The target was a thioesterase from an unclassified Pseudomonas, possibly a single domain of the protein, and the binder was a nanobody (VHH). Its site was a largely helical surface with adjoining loops and strands. All structures and outcomes here were computed rather than measured, and each shift in binding reflects how a predicted interface was rated.

Target sequence: MDRNTFTPEQIIEASEALIHRRPIIVRRQVRWGDCDPAQVVYTPRFAEYAVAAAAFFFDDVFGKAFIARRADKSFGYPLRALSFEFEKSLTPHELFDMRVEVSAIRSRTFELTITGLRLDGEVAFRCLFVPICIAVDERRALPLPAEVRTALEEYMAECTTA

Starting nanobody: QVQLVESGGGLAQAGGSLRLSCAASGRISSDDTMAWFRQPPGKEREFVAAGLGGFRRTYYADSVKGRFTISRDNAKNTVYLQMNSLKPEDTAVYYCAAFRFDRAWFGYETAYWGQGTQVTVSS

A model of the two together, with the target as the first chain:
């Protein structure tokens, strides 16, 4: 099996799946419960979509390095900022993709651009997703750990390779 | 809180096989990572294999790739490590670990570790 793809049963079980790695692309099905009575996605639900795409990104990009080094201290990356520009509606049962790109790496934060794409290629939304590195026990902002910075830089390089 | 209990260790001959089990006694979220580590005699604990929740990928240390397979039975809340083509250098105490991922923090909290199970591979 190609290590960059997932089986159909993973999609059915989760309503979301990682379908591409560089860049990370997460495919998701709009659930009826995501929609308002006008049968379009309820605006706050888009924050949950962005969070889901970011979760796949964190797991794929940082998971191996974190696990391999036996992390014994908890760090978190809660959001410092989240913003959306909405372009097209999404409707019940619609499949759409979220493409995750790293658009900036700073001292304590980094920026993800998460683009929601309808399967016909139209942009549904653009999201700027800005996590900040926090030590869980100290509740204090920290510089990005070197391994996290390196992983982000490698991701950017891999996404631009022809 | 999660408790992890390993079993299935023992003595094997080089070229043989063993299957390790890790039973979890708490809820394991689809975002959690389950992993196997090992500590060879006189060495630090080292990564062996990881399985990200039921919808993600598996990762292996280069030294075991192609020989070991991590798998999960969600109904039994159990993680397995199938160890084939065993070598004397696979001798170690094997530990199961769970790394809890939290979408509110986008981070891994303190890992939960099992007590370990001994694997000894004789030549």
């Amino acid at each position: 099996m190609d290590r960059n793809t997932f089986t159909p049963e993973q999609i059915i079980e989760a309503s979301e799946a990682l379908i591409h790695r560089r860049p990370i692309i997460v495919r998701r099905q709009v659930r009826w419960g995501d929609c308002d009575p006008a049968q379009v996605v309820y605006t706050p639900r888009f924050a949950e979509y962005a969070v889901a795409a970011a979760a796949f990104f964190f797991d794929d990009v940082f998971g191996k390095a974190f696990i391999a080094r036996r992390a014994d201290k908890s760090f978190g990356y809660p959001l410092r900022a989240l913003s959306f520009e909405f372009e097209k509606s999404l409707t019940p049962h619609e499949l759409f993709d979220m493409r995750v790109e790293v658009s900036a790496i700073r001292s304590r934060t980094f920026e993800l651009t998460i683009t929601g794409l309808r399967l016909d290629g139209e942009v549904a939304f653009r999201c700027l997703f800005v996590p900040i590195c926090i030590a869980v026990d100290e509740r204090r902002a920290l510089p990005l750990p070197a391994e996290v910075r390196t992983a982000l830089e490698e991701y950017m390089a891999e996404c631009t390779t022809a | 809180q999660v408790q992890l209990v390993e079993s299935g260790g023992g003595l094997a001959q080089a070229g043989g096989s063993l299957r390790l089990s890790c039973a979890a006694s708490g809820r394991i979220s689809s975002d959690d990572t389950m992993a196997w580590f090992r500590q060879p005699p006189g060495k630090e604990r080292e990564f062996v294999a990881a399985g990200l929740g039921g919808f993600r990928r598996t990762y292996y240390a280069d030294s075991v790739k192609g020989r070991f397979t991590i798998s999960r039975d969600n109904a039994k809340n159990t993680v397995y490590l199938q160890m084939n083509s065993l070598k004397p250098e696979d001798t170690a105490v094997y530990y199961c670990a769970a790394f809890r991922f939290d979408r509110a923090w986008f981070g891994y909290e303190t890992a939960y570790w099992g007590q370990g199970t001994q694997v000894t591979v004789s030549s």

Numbering runs sequentially along each chain and follows no antibody scheme. At the start, the binder's CDR3 lay against target Val51 to Phe58 and the loop around Tyr77, CDR2 faced target Asp59, and several binder residues surrounded target Ile67. Each trial was built on the baseline, the best design up to that point.

## Trial 1: position 106

When p.Phe106Tyr was applied, predicted contact with the target weakened. In CDR3, Phe106 had sat among target Val51, Ala54, Ala55, Phe58, Tyr77 and Phe129, whereas the variant could not be placed reliably. This mostly nonpolar pocket probably had little room or hydrogen-bonding capacity for an added hydroxyl. The starting design remained the baseline.

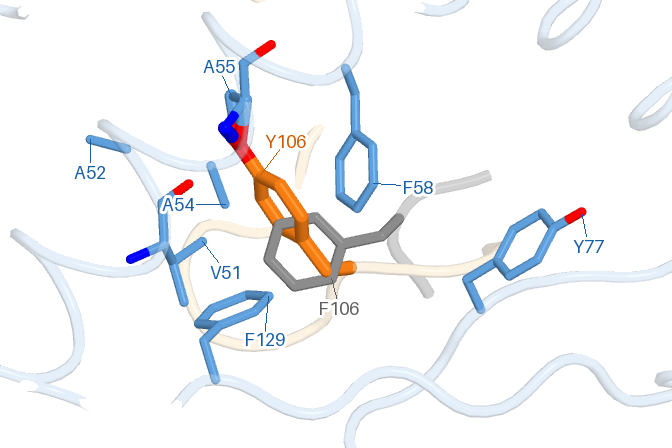
p.Phe106Tyr near target Ala54, Phe58, Tyr77 and Phe129, with the old side chain gray, the new one orange and target residues blue. Only one of the repeated predictions is pictured each time, with dashes for its possible hydrogen bonds; the text follows the consensus of the predictions, so the two can differ.

## Trial 2: position 99

Modelling placed p.Phe99Val below the baseline. The CDR3 phenylalanine had rested on target Ile67, and no dependable binding position emerged with valine. Although also hydrophobic, valine may have been too short to cover that surface. The change was dropped.

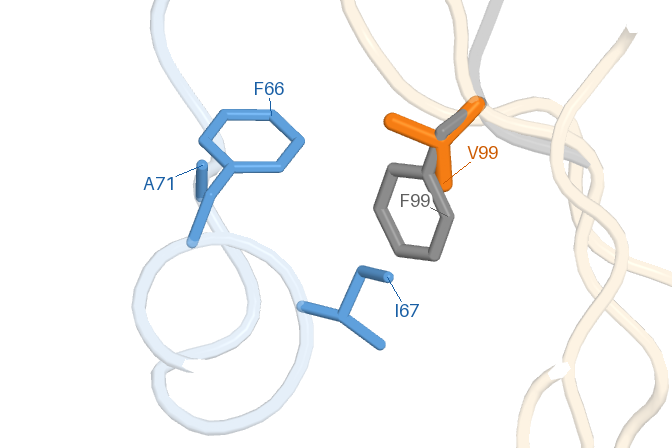
p.Phe99Val laid onto the earlier design's pose, beside target Phe66, Ile67 and Ala71.

## Trial 3: positions 103 and 104

The variant with p.Arg103Asp and p.Ala104Tyr was expected to bind less tightly than the baseline. In CDR3, Arg103 had formed a salt bridge with target Glu16 and lain across Val51 and Ala55, while Ala104 only grazed Pro78. The variant's placement was uncertain. Aspartate could have repelled Glu16, or tyrosine could have crowded the loop, but the effects were not separated. Neither change was kept.

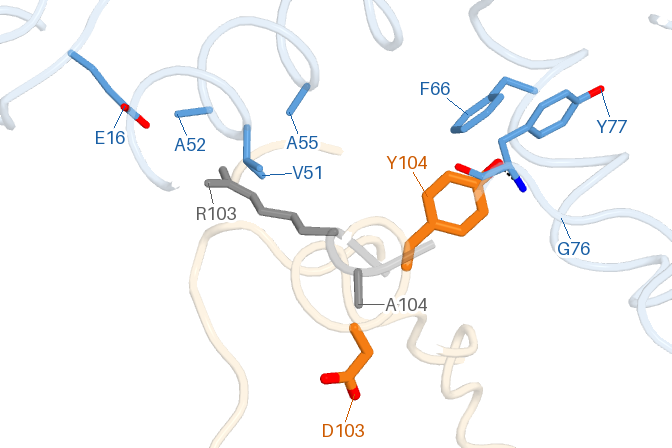
p.Arg103Asp and p.Ala104Tyr near target Glu16, Val51, Ala55 and Tyr77.

## Trial 4: position 99

With p.Phe99Glu, the modelled association seemed to deteriorate. The ring that had met target Ile67 gave way to a carboxylate, and the complex could not be modelled with confidence. Together with the valine result, this suggested a need for a large nonpolar side chain here. Phe99 stayed.

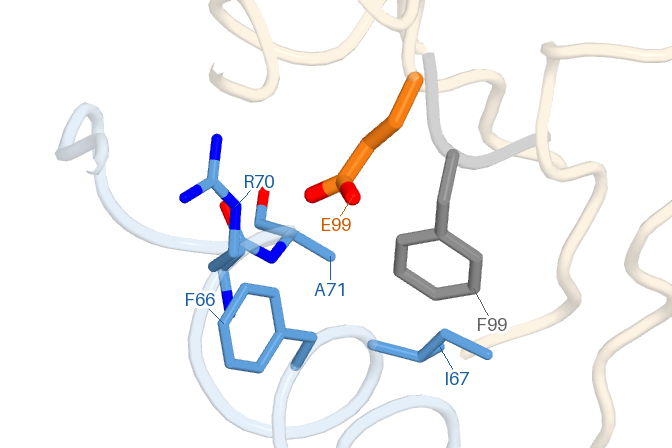
p.Phe99Glu beside target Phe66, Ile67, Arg70 and Ala71.

## Trial 5: position 52

Once p.Leu52Lys was introduced, predicted binding weakened. Leu52 in CDR2 had leaned against target Asp59. Lysine offered a complementary charge, yet gave no trustworthy pose, so a nearby acid was evidently not enough to favor a long cation. The baseline stood.

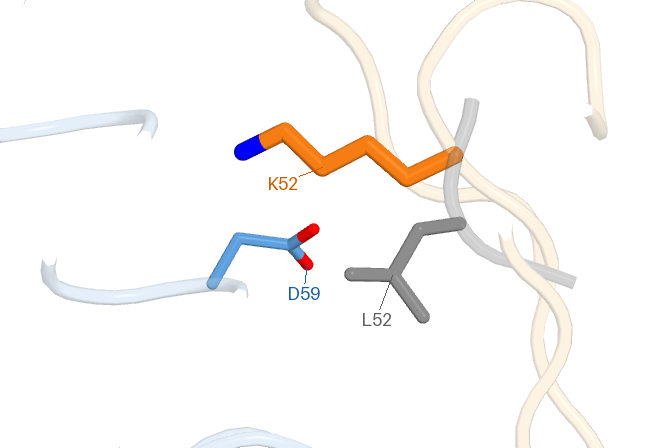
p.Leu52Lys next to target Asp59.

## Trial 6: position 105

The calculation ranked p.Trp105Gly below the baseline. Trp105 in CDR3 had covered target Gly76, Pro78, Ile134 and Val136, and its backbone had hydrogen-bonded to that of Tyr77. The glycine variant had no well-defined placement. Losing the indole probably removed a broad hydrophobic anchor and may also have loosened the loop. Trp105 was retained.

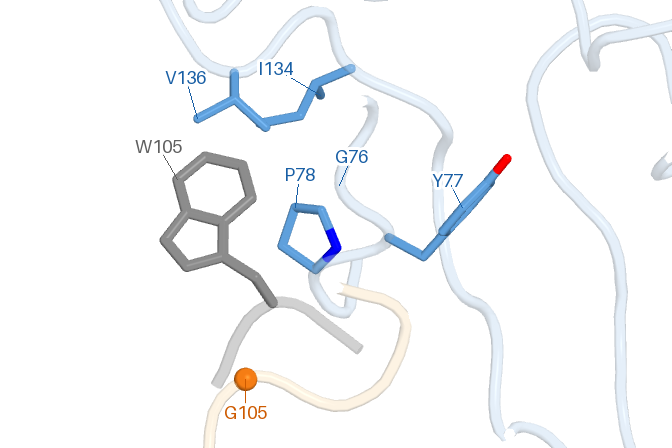
p.Trp105Gly among target Gly76, Tyr77, Pro78, Ile134 and Val136.

## Trial 7: position 109

The p.Glu109Arg variant was predicted to bind more tightly than the baseline. Glu109 in CDR3 had made no consistent contact with the target, and the arginine came close to target Arg139. Like charges normally repel, so the contacts did not explain the gain. This variant became the baseline.

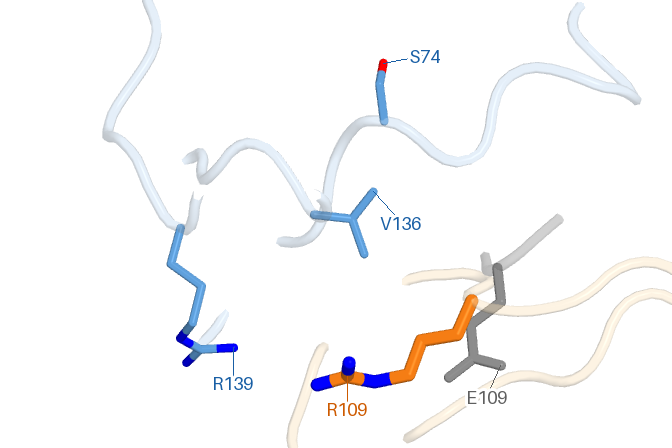
p.Glu109Arg near target Ser74, Val136 and Arg139.

## Trial 8: position 52

With p.Leu52Ile, the computed association appeared to decline. In the current baseline, Leu52 touched target Gly63 and Ile67. Isoleucine kept both and added Asp59, but binder Tyr59 lost its hydrogen bond to the backbone of target Asp60. The extra nonpolar contact with an acid may not have made up for that bond. The change was discarded.

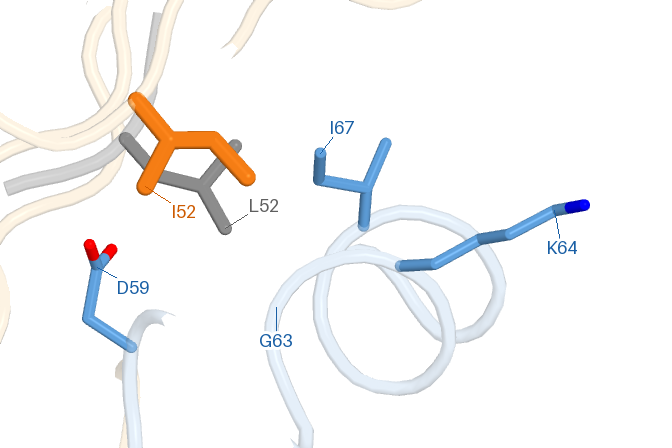
p.Leu52Ile beside target Asp59, Gly63, Lys64 and Ile67.

## Trial 9: positions 53 and 101

When p.Gly53Phe and p.Phe101Val were applied together, predicted contact weakened sharply. Gly53 in CDR2 had only brushed target Asp59, as Phe101 in CDR3 had Ala55, and the variant could not be positioned reliably. Bulk at position 53 or a lost ring at 101 could have disturbed the loops, but neither could be singled out. Both were left behind.

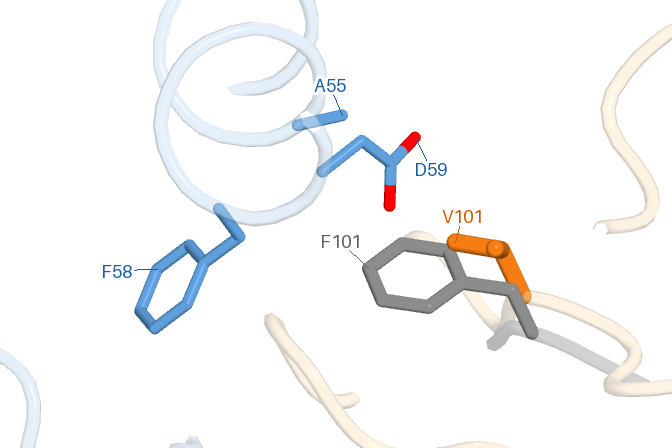
p.Phe101Val near target Ala55, Phe58 and Asp59.

## Trial 10: positions 104 and 109

Modelling put p.Ala104Gly with p.Arg109Gly far below the baseline. Ala104 had lightly touched target Pro78, and Arg109 had been near Arg139. No convincing pose remained. Those sparse contacts did not account for the drop, though the added glycines might have made CDR3 too flexible. The baseline was unchanged.

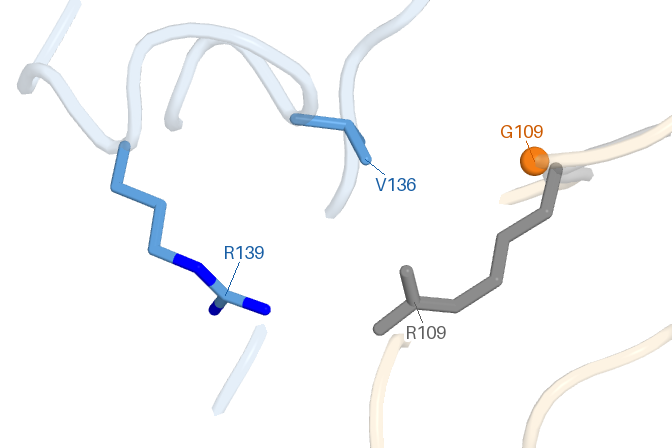
p.Arg109Gly near target Val136 and Arg139.

## Trial 11: positions 33 and 52

The variant with p.Thr33Met and p.Leu52Asp was expected to bind far less tightly than the baseline. Thr33 in CDR1 had skimmed target Ile67, while Leu52 had rested on Gly63 and Ile67. The variant's binding position was unresolved. Aspartate may have been repelled by target Asp59, although crowding by methionine could also have contributed. Neither was carried forward.

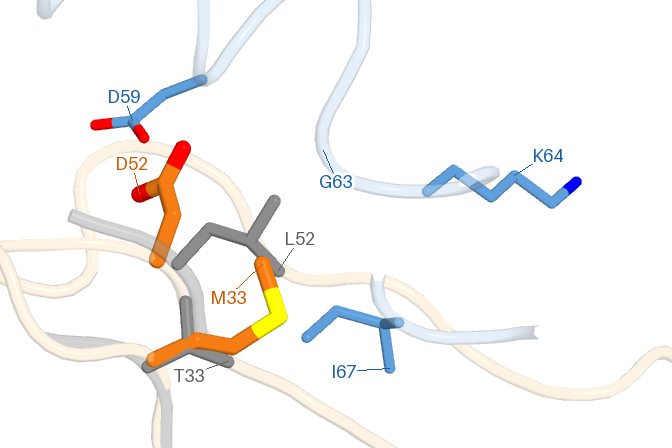
p.Leu52Asp and p.Thr33Met laid onto the earlier design's pose, beside target Asp59, Gly63, Lys64 and Ile67.

## Trial 12: positions 27 and 106

With p.Arg27Gln and p.Phe106Met, the modelled association seemed to improve. Position 27 in CDR1 made no lasting target contact before or after. Met106 kept the contacts with target Ala54, Ala55, Tyr77 and Phe129, exchanged Val51 for Phe58, and added a backbone hydrogen bond with Tyr77. Elsewhere, the backbone of binder Gly53 gained a hydrogen bond to target Asp59, while framework Phe37 lost contact with target Arg70.

Flexible, nonpolar methionine may have suited the pocket in a way tyrosine had not, but it was never tested alone. Both changes entered the baseline.

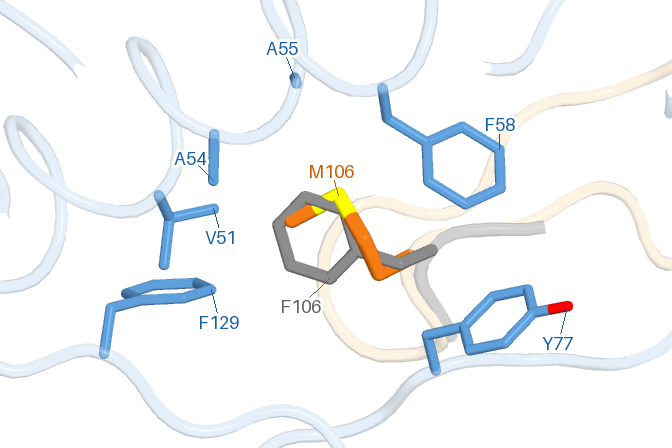
p.Phe106Met among target Val51, Ala54, Ala55, Phe58, Tyr77 and Phe129.

## Trial 13: position 52

After p.Leu52Arg was applied, predicted contact weakened. Leu52 had by now touched only target Gly63, and arginine instead formed a salt bridge with Asp59. Binder Ala50 gained contact with target Ile67, and binder Tyr59 bonded to the backbone of Asp59. However, binder Gly53 lost its hydrogen bond to Asp59 and binder Arg56 its salt bridge. The new cation apparently displaced existing partners, and it was not kept.

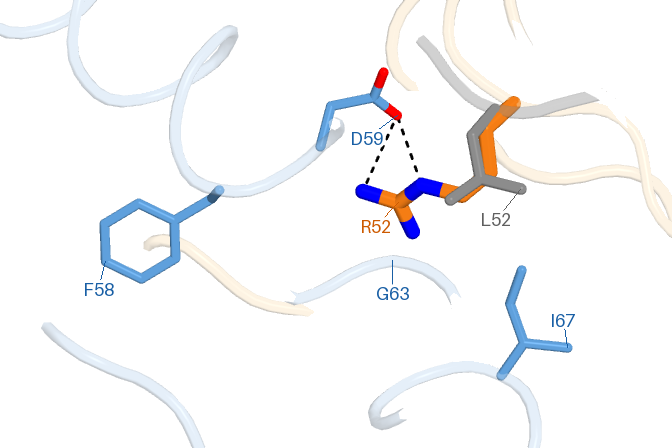
p.Leu52Arg near target Phe58, Asp59, Gly63 and Ile67.

## Trial 14: position 53

The calculation placed p.Gly53Arg below the baseline. The glycine's backbone hydrogen bond to target Asp59 gave way to side-chain packing and a salt bridge, and binder Arg56 again lost its own bridge. Binder Phe47 gained contact with target Ala68, Tyr108 hydrogen-bonded to Asp59, and Met106 exchanged Phe129 for Val51. Competition for Asp59 may have outweighed the additions, so Gly53 remained.

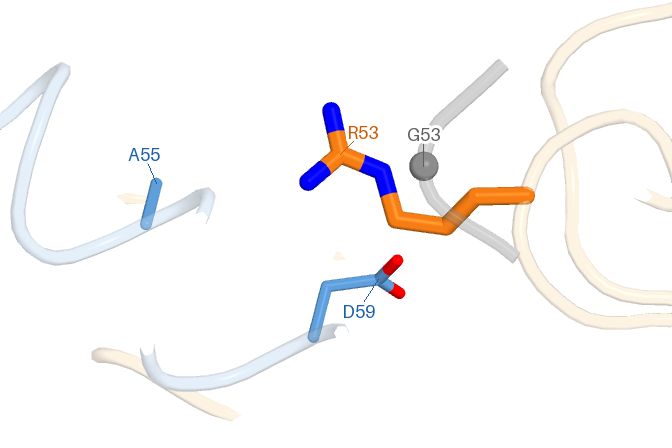
p.Gly53Arg beside target Ala55 and Asp59.

## Trial 15: position 52

The p.Leu52Thr variant was predicted to bind far more tightly than the baseline. Where leucine had touched target Gly63, threonine hydrogen-bonded to Asp59 and lay against Ile67. Binder Ala50 also gained contact with Ile67, while Arg57 stopped packing against target Arg21 and Met106 lost Phe129.

Threonine probably suited this boundary by offering a hydroxyl to the acid and a methyl to the hydrophobic surface. Isoleucine had lacked that hydroxyl, and unlike arginine, threonine left the Gly53 and Arg56 bonds to Asp59 intact. The change was kept.

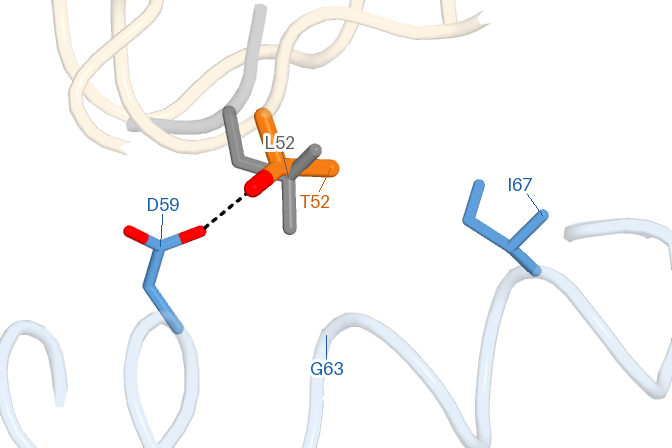
p.Leu52Thr beside target Asp59, Gly63 and Ile67.

## The resulting design

The best design overall carried p.Arg27Gln, p.Leu52Thr, p.Phe106Met and p.Glu109Arg. It ranked far above the start in predicted binding, and its interface was modelled with confidence.

Final nanobody: QVQLVESGGGLAQAGGSLRLSCAASGQISSDDTMAWFRQPPGKEREFVAAGTGGFRRTYYADSVKGRFTISRDNAKNTVYLQMNSLKPEDTAVYYCAAFRFDRAWMGYRTAYWGQGTQVTVSS

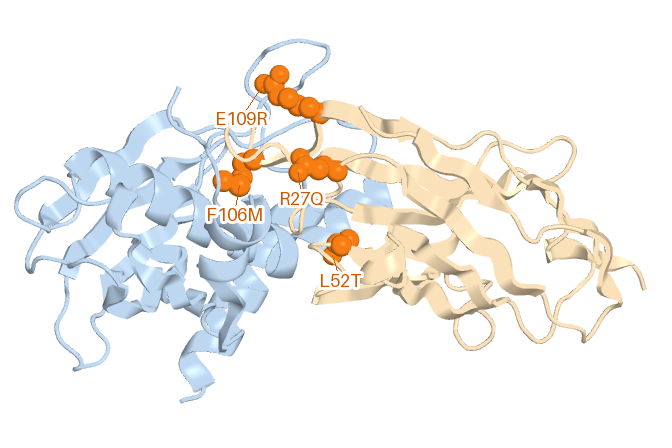
The whole final complex, with the target pale blue, the binder pale orange and side chains that differ from the start as orange spheres.

## What the target wants

The predictions favored hydrophobic anchors in CDR3: a large aromatic at 105 over target Pro78, Ile134 and Val136, and a nonpolar residue at 106 against Ala54, Ala55, Phe58 and Tyr77. Trp105 and Met106 both made backbone hydrogen bonds with Tyr77. Phenylalanine was preferred at 99, where it finally rested on target Ala71. Arg103 paired with target Glu16, although its contribution was never isolated, and arginine was favored over glutamate at 109 for reasons the contacts left unclear.

In CDR2, the models favored a small, neutral hydrogen-bond donor at 52, glycine at 53 and the existing Arg56, all sharing target Asp59. Binder Phe47, Ala50, Thr52 and Tyr59 covered target Ile67, and Arg57 paired with target Asp60.

The predictions argued against extra cations at 52 or 53, a hydroxyl on the ring at 106, a small or acidic residue at 99, and removal of the side chain at 105. A new salt bridge with Asp59 did not help when it displaced one already there.